# Editing a minibinder against a DUF3368 domain-containing protein

The target was a DUF3368 domain-containing protein from Cyanophyceae.

Target sequence: MIVVSDTSPINYLLLIGQIDLLPQLFQQIIIPDVVRDEMLDSLAPPALRQWIVNPPSWLAVRAVSVTDATLNSLDPGEQAAITLAQTLPADLLIIDERLGRNVASDRGIPIIGTLGILDDAASQGLIELADAITRLQKTNFRVSRRIIQKLLEDREKF

Starting binder sequence: DIVERIVKKVKESEDDSDDQLEYIFREIKEEEMSKEEIIELAKKLAIKGDYFNFYLRLKKYANQ

Structure prediction before any mutation:
Amino acid sequence: MIVVSDTSPINYLLLIGQIDLLPQLFQQIIIPDVVRDEMLDSLAPPALRQWIVNPPSWLAVRAVSVTDATLNSLDPGEQAAITLAQTLPADLLIIDERLGRNVASDRGIPIIGTLGILDDAASQGLIELADAITRLQKTNFRVSRRIIQKLLEDREKF
Amino acid sequence: DIVERIVKKVKESEDDSDDQLEYIFREIKEEEMSKEEIIELAKKLAIKGDYFNFYLRLKKYANQ
């Protein structure tokens, strides 16, 4: 399984102490060189910078040349992640931002976001979904309350 | 100050991140903000690592 990720999902999984879900679910994650460079930015959260300086063995970095002008509305990390996902091709793209997700989906790239990763991990018994969502809500991560409510309701099987 | 107004509104908002970004870009266009103002906005949003995803998006926009 070939999985490409954007910056945002890695950032939030680190912030809530759940970055190890990625190798547990996917074994290896590939990021574009542009995405690695975003994590090295002087204004990046310290945990993210510290993590990417000594990357885990399951994280791979690939150089990506973005030549597709139709991606120009997206930030550089998203442009590179979508380009890489099309080129490999990837089986899955981990991406949170609405415009980037819509563009990837329209191109037939399978996508998942941070909430989807937590839901999948919870379905496999790796985490408690309500606890993970609570930790995520203490960050500046913002997503529709309707999506959160539906995920939690689907697990209230009693 | 346009930048301080936007930062305050964003930090006080409970809107989801996509709606907050839409608000920011609307203000940039309506106020005809300069490149320097947009970069200042991005940096102020990123203080203490807050809103890093907005910083990345605004930085790219300002450098087009």

All structures and binding effects described here are computed predictions, and none was measured.

## Step 1: D16A

D16A was predicted to stabilize the complex and was kept. The starting binder could not be placed reliably on the target, whereas the edited one docked with its loop residue A16 against target V143. A small nonpolar side chain probably suited this valine better than a carboxylate, which is costly to remove from water.

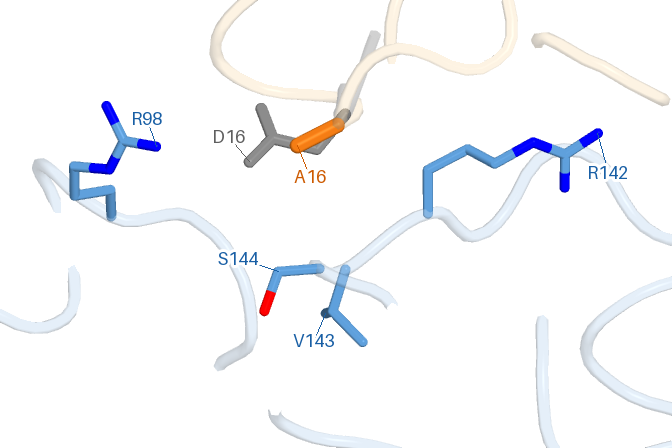
D16A near target R98, R142, V143 and S144, with the old side chain in gray, the new one in orange and target residues in blue. The close-ups each come from a single predicted structure, whose polar contacts are dashed; only those that persist from model to model count as bonds in the text.

## Step 2: D19Y

Compared with the best design so far, D19Y was predicted to destabilize the complex, so it was dropped. D19, in the binder's second helix, had formed a salt bridge with target R98. Tyrosine could not supply that negative charge, and the binder no longer had a well-defined position on the target.

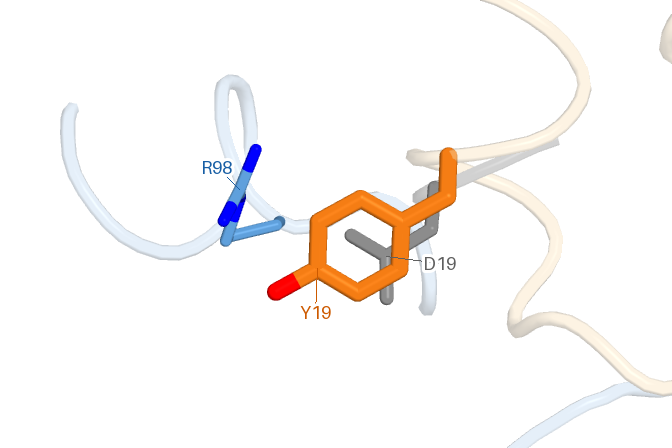
D19Y beside target R98.

## Step 3: S17N

The predicted effect of S17N was stabilizing, and the edit was carried forward. In the second helix, S17 had hydrogen-bonded to the backbone of target N140 and R142. Asparagine preserved those bonds and also lay against target F141 and R142. This closer fit to the loop apparently outweighed losses elsewhere: binder E14 lost its salt bridge to target R145, and binder A46 left target L43.

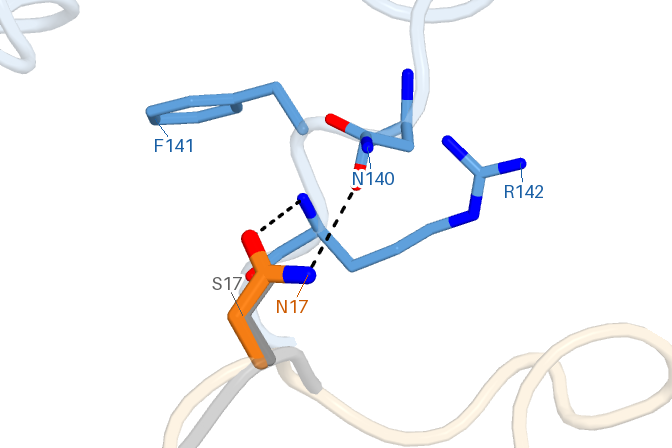
S17N beside target N140, F141 and R142.

## Step 4: N53M

N53M was predicted to stabilize the complex and joined the design. N53, in the binder's fourth helix, had only grazed target Y12. The longer, flexible methionine reached target T7, S8, N11 and Y12, and binder A46 regained contact with target L43. Either change in packing could have contributed.

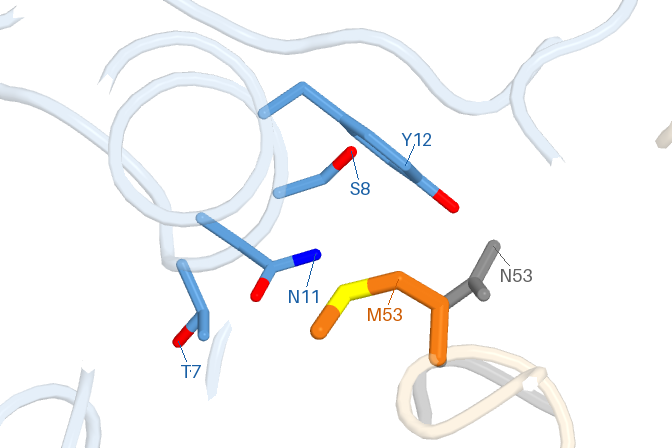
N53M with target T7, S8, N11 and Y12.

## Step 5: D18K, A46M and F52L

Together, D18K, A46M and F52L were predicted to destabilize the complex severely, and all were discarded. Binder D18 had held target R98 through a salt bridge and a hydrogen bond to its backbone. Binder A46 had touched target L43, while binder F52 had nestled among target E38, D41, L43, A44, P45 and L48.

The variant had no dependable docking arrangement. Charge reversal beside an arginine, crowding at position 46 and loss of the aromatic ring were all plausible causes that this step could not separate.

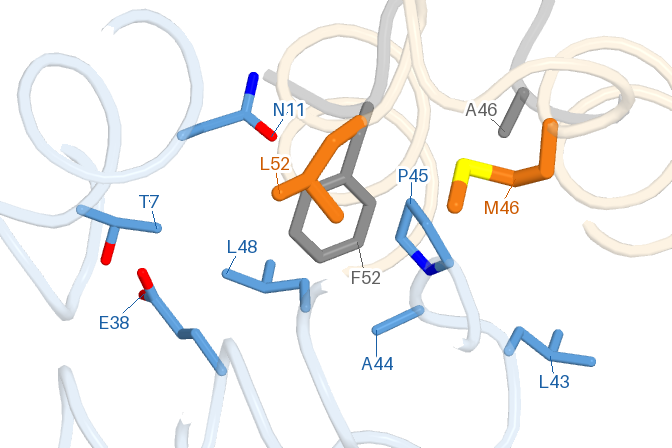
F52L and A46M with target residues including E38, L43, A44, P45 and L48.

## Step 6: Y23W

Y23W left the predicted stability essentially unchanged and was not adopted. Neither ring at this position in the second helix made lasting contact with the target, so the larger one had little to add.

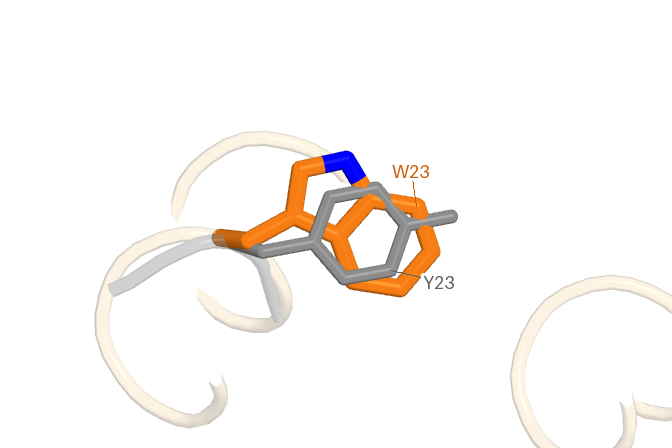
Y23W, with no target residue near enough to draw.

## Step 7: K48E, R57K and K60H

The combination of K48E, R57K and K60H was predicted to stabilize the complex and became the best design so far. Binder position 48 stayed clear of the target. In the fourth helix, R57 had touched target D75 and paired with E97, whereas K57 formed salt bridges with target D75, E78 and E97. H60 retained the old lysine's contacts with target D75, P76 and the N72 backbone, and added a hydrogen bond to the L74 backbone.

Elsewhere, binder I47 reached target L43, G49 bonded to target N140 and Q64 bonded to target N72, while M53 left target Y12. Lysine's fit within the acidic cluster was an attractive explanation, but no edit was tested alone.

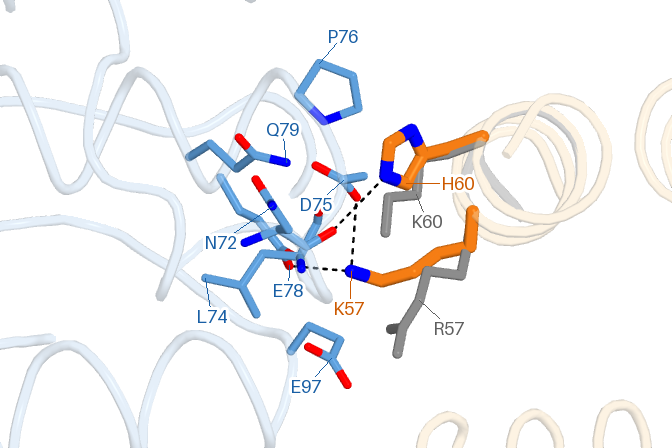
K60H and R57K with target residues including N72, L74, D75, P76, E78 and E97.

## Step 8: A16P

A16P was predicted to be about neutral, so alanine stayed. Proline maintained the loop's contact with target V143 and extended it to S144, but binder D18 lost its salt bridge to target R98. The position seemed to accept either compact nonpolar residue.

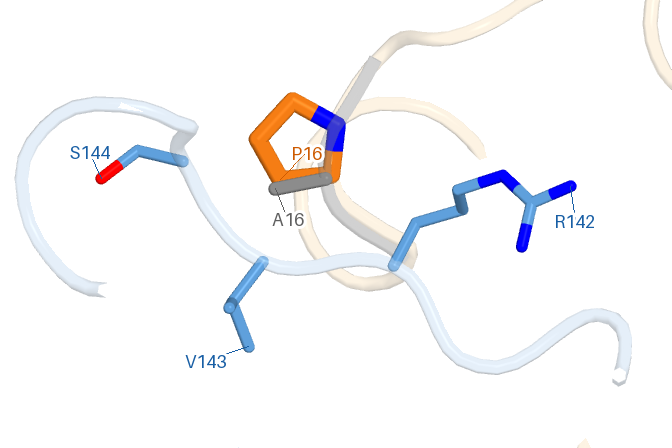
A16P beside target R142, V143 and S144.

## Step 9: D18G, D19Y and Y51H

Applied together, D18G, D19Y and Y51H were predicted to destabilize the complex and were set aside. Both aspartates had formed salt bridges with target R98, and neither replacement engaged the target. Binder N17 also slipped off target F141. In the loop before the fourth helix, H51 touched target N140 as the tyrosine had. Loss of the acidic side chains was therefore the likelier cause, consistent with step 2.

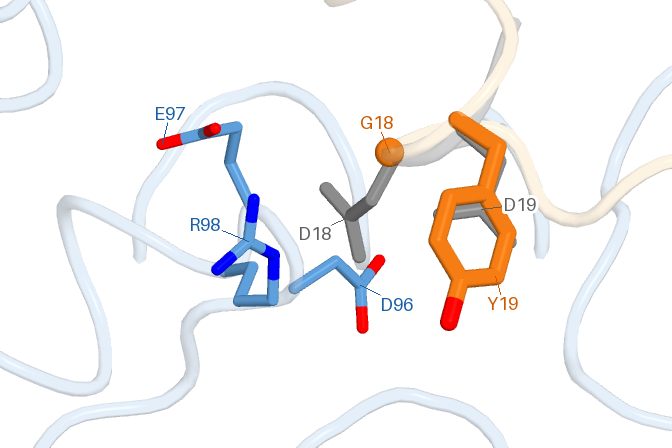
D18G and D19Y near target D96, E97 and R98.

## Step 10: E30K

No appreciable change in stability was predicted for E30K, and it was not kept. This second-helix position made no persistent target contact with either charge. Binder K57 gained some packing against target D75, without evident benefit.

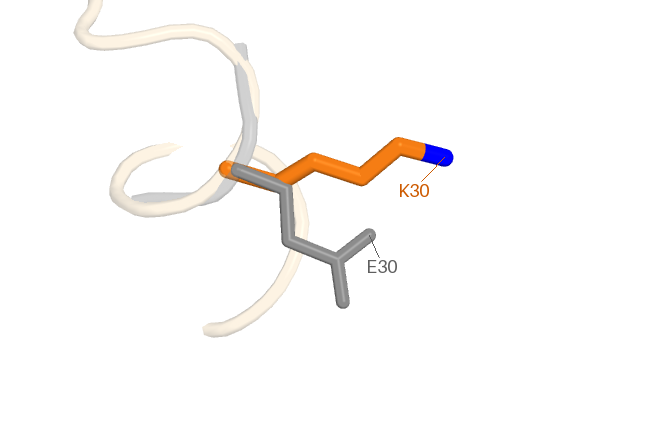
E30K, with no target residue close enough to show.

## Step 11: H60N

H60N made little difference to the predicted stability, and histidine was retained. Asparagine still touched target P76 but gave up the contact with D75 and the hydrogen bonds to the N72 and L74 backbone. Binder Q64 also lost its bond to the target N72 backbone, F52 left target E38, and K57 shifted its packing from target E97 to D75. The contacts did not explain the neutral result, which suggested that histidine's hydrogen bonds were dispensable.

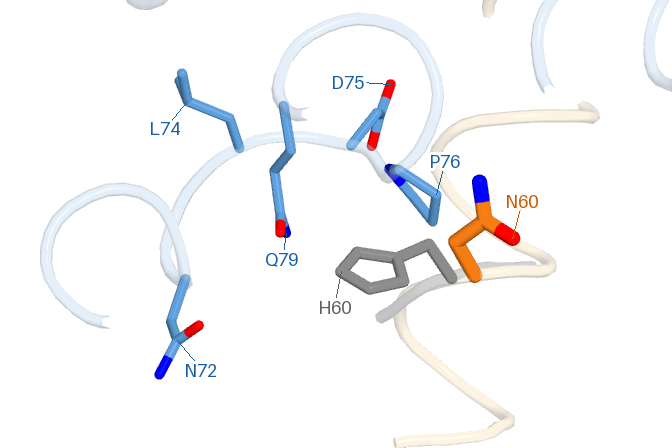
H60N with target N72, L74, D75, P76 and Q79.

## Step 12: D18Y, E22D and Y55H

A large destabilization was predicted for D18Y, E22D and Y55H together, so the best design so far stood. Y18 still touched and hydrogen-bonded to target R98, but the salt bridges to that arginine from binder positions 18, 19 and 22 all disappeared. In the fourth helix, H55 stayed against target L43 but lost the tyrosine's hydrogen bond and packing with target D41. Binder K57 also lost its pairing with target E78. With several regions disturbed, no single edit could be blamed.

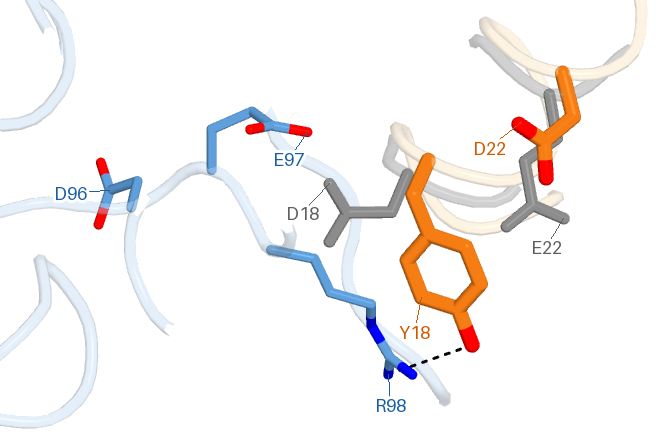
D18Y and E22D near target D96, E97 and R98.

## Step 13: D18L

On its own, D18L was predicted to destabilize the complex strongly and was dropped. Despite lying near the like-charged target E97, D18 had paired with target R98 and hydrogen-bonded to its backbone. Leucine could do neither and fell out of contact. Binder A16 then lost target V143, and N17 lost its hold on target N140 and F141. The aspartate appeared to help position this whole stretch of the binder.

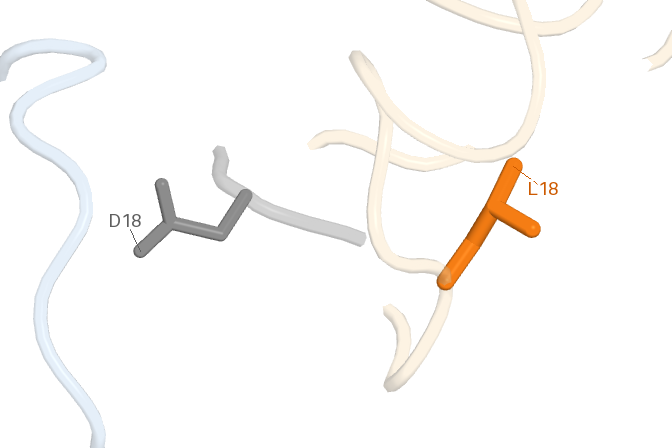
D18L, with the old binder overlaid on the new pose and no target residue near enough to draw.

## Step 14: A16L, D18W and K43R

A16L, D18W and K43R were jointly predicted to destabilize the complex markedly, and none was carried forward. L16 lost the alanine's contact with target V143, W18 did not engage target R98, and binder N17 came away from the target's N140–R142 loop. In the third helix, binder R43 touched target L43 just as the lysine had. The pattern resembled step 13, so replacing D18 may have been enough, and the effect of leucine at position 16 remained uncertain.

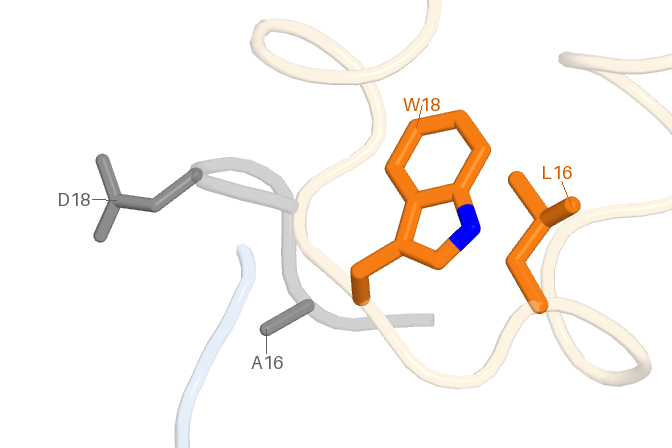
A16L and D18W, with the old binder overlaid on the new pose and no target residue close enough to show.

## Step 15: E22D, D50G and M53G

As a set, E22D, D50G and M53G were predicted to stabilize the complex, and all were kept. D22 preserved the glutamate's salt bridge to target R98, and G50 preserved the loop's backbone hydrogen bond to target N140. G53 gave up methionine's contacts with target T7 and S8, so the side chain introduced in step 4 was not essential here.

Binder F52 now reached target T7, L21 met target E97, and K57 lay against target D75. Meanwhile, binder D18 lost its salt bridge but kept its bond to the target R98 backbone, A46 left target L43, and F52 left target L48. The glycines may have let the binder settle differently, though the contacts did not clearly account for the gain.

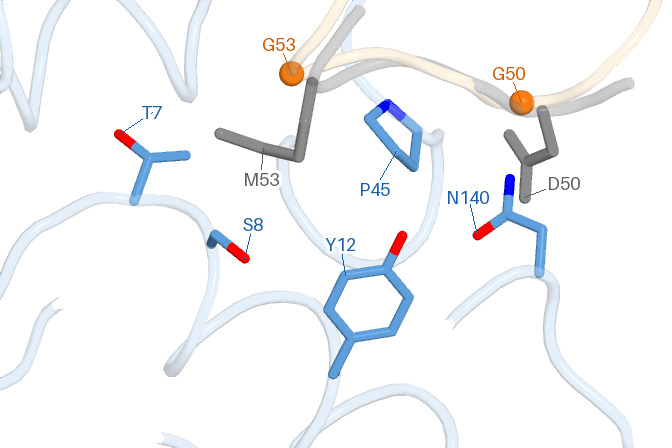
M53G and D50G with target T7, S8, Y12, P45 and N140.

## Step 16: F52H, K57R and H60K

The edits F52H, K57R and H60K were predicted to destabilize the complex greatly and were discarded. The smaller, more polar H52 touched only target A44 and P45, losing phenylalanine's contacts with T7, E38, D41 and L43. R57 paired with target E78 and E97 but not D75, and K60 lost the hydrogen bond to the target L74 backbone. Loss of the phenylalanine was a likely contributor, but undoing two edits from step 7 may also have mattered.

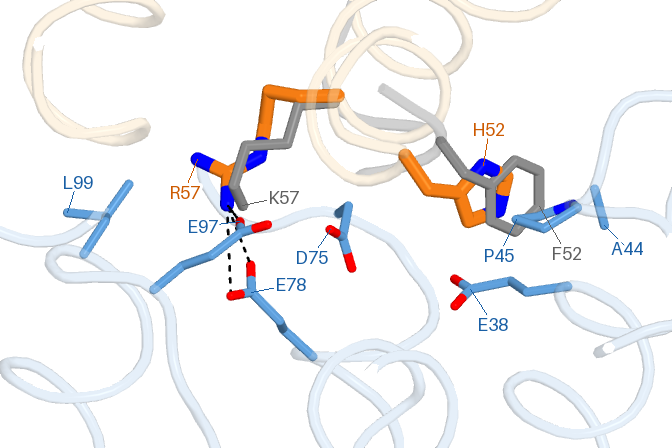
F52H and K57R with target residues including E38, A44, P45, D75, E78 and E97.

## Step 17: Y55E

Y55E was predicted to destabilize the complex sharply, so tyrosine stayed. Its ring had rested on target D41 and L43, whereas glutamate only brushed L43. Binder F52 lost contact with both residues too. Glutamate probably offered too little nonpolar surface and was repelled by target D41, loosening the neighboring phenylalanine as well.

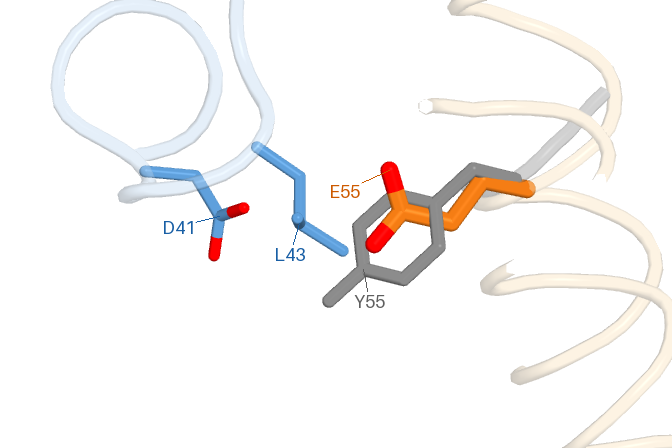
Y55E beside target D41 and L43.

## The final design and what the target favors

The best design overall came from step 15 and carried D16A, S17N, E22D, K48E, D50G, M53G, R57K and K60H. It was predicted to form a far more stable complex than the starting binder, with a confidently modelled interface.

Final binder sequence: DIVERIVKKVKESEDANDDQLDYIFREIKEEEMSKEEIIELAKKLAIEGGYFGFYLKLKHYANQ

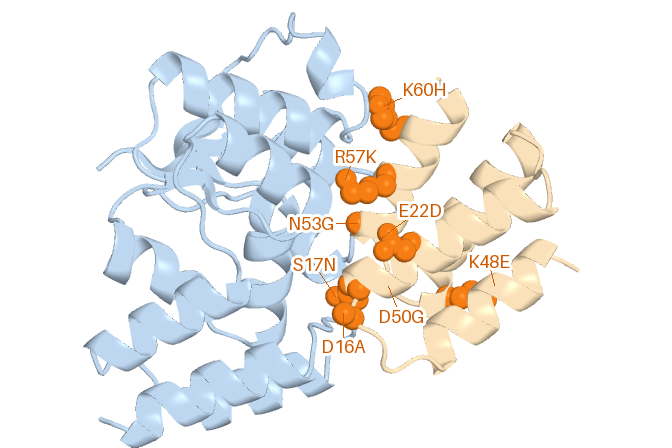
The whole final complex, with the target in pale blue, the binder in pale orange and side chains that differ from the start as orange spheres.

The predictions favor acidic binder residues at 18, 19 and 22 around target R98. D18 mattered even when replaced alone, perhaps as much for its hydrogen bond to the target backbone as for its charge. Beside it, the target's N140–V143 loop favors asparagine at binder position 17 and a compact nonpolar residue, alanine or proline, at 16.

The target surface from E38 to P45 favors aromatic rings, with phenylalanine at binder position 52 and tyrosine at 55, although F52 was never changed alone. The target's acidic D75, E78 and E97 suit a positive residue at 57, with lysine in the best design. Position 60 accepts histidine or asparagine. Glycines at 50 and 53 are supported only as part of a combined change.

The predictions argue against removing the aspartates at 18 or 19, putting an acid at 55, or giving up the aromatic packing at 52. Edits at positions away from the target, such as 23 and 30, offered no predicted gain.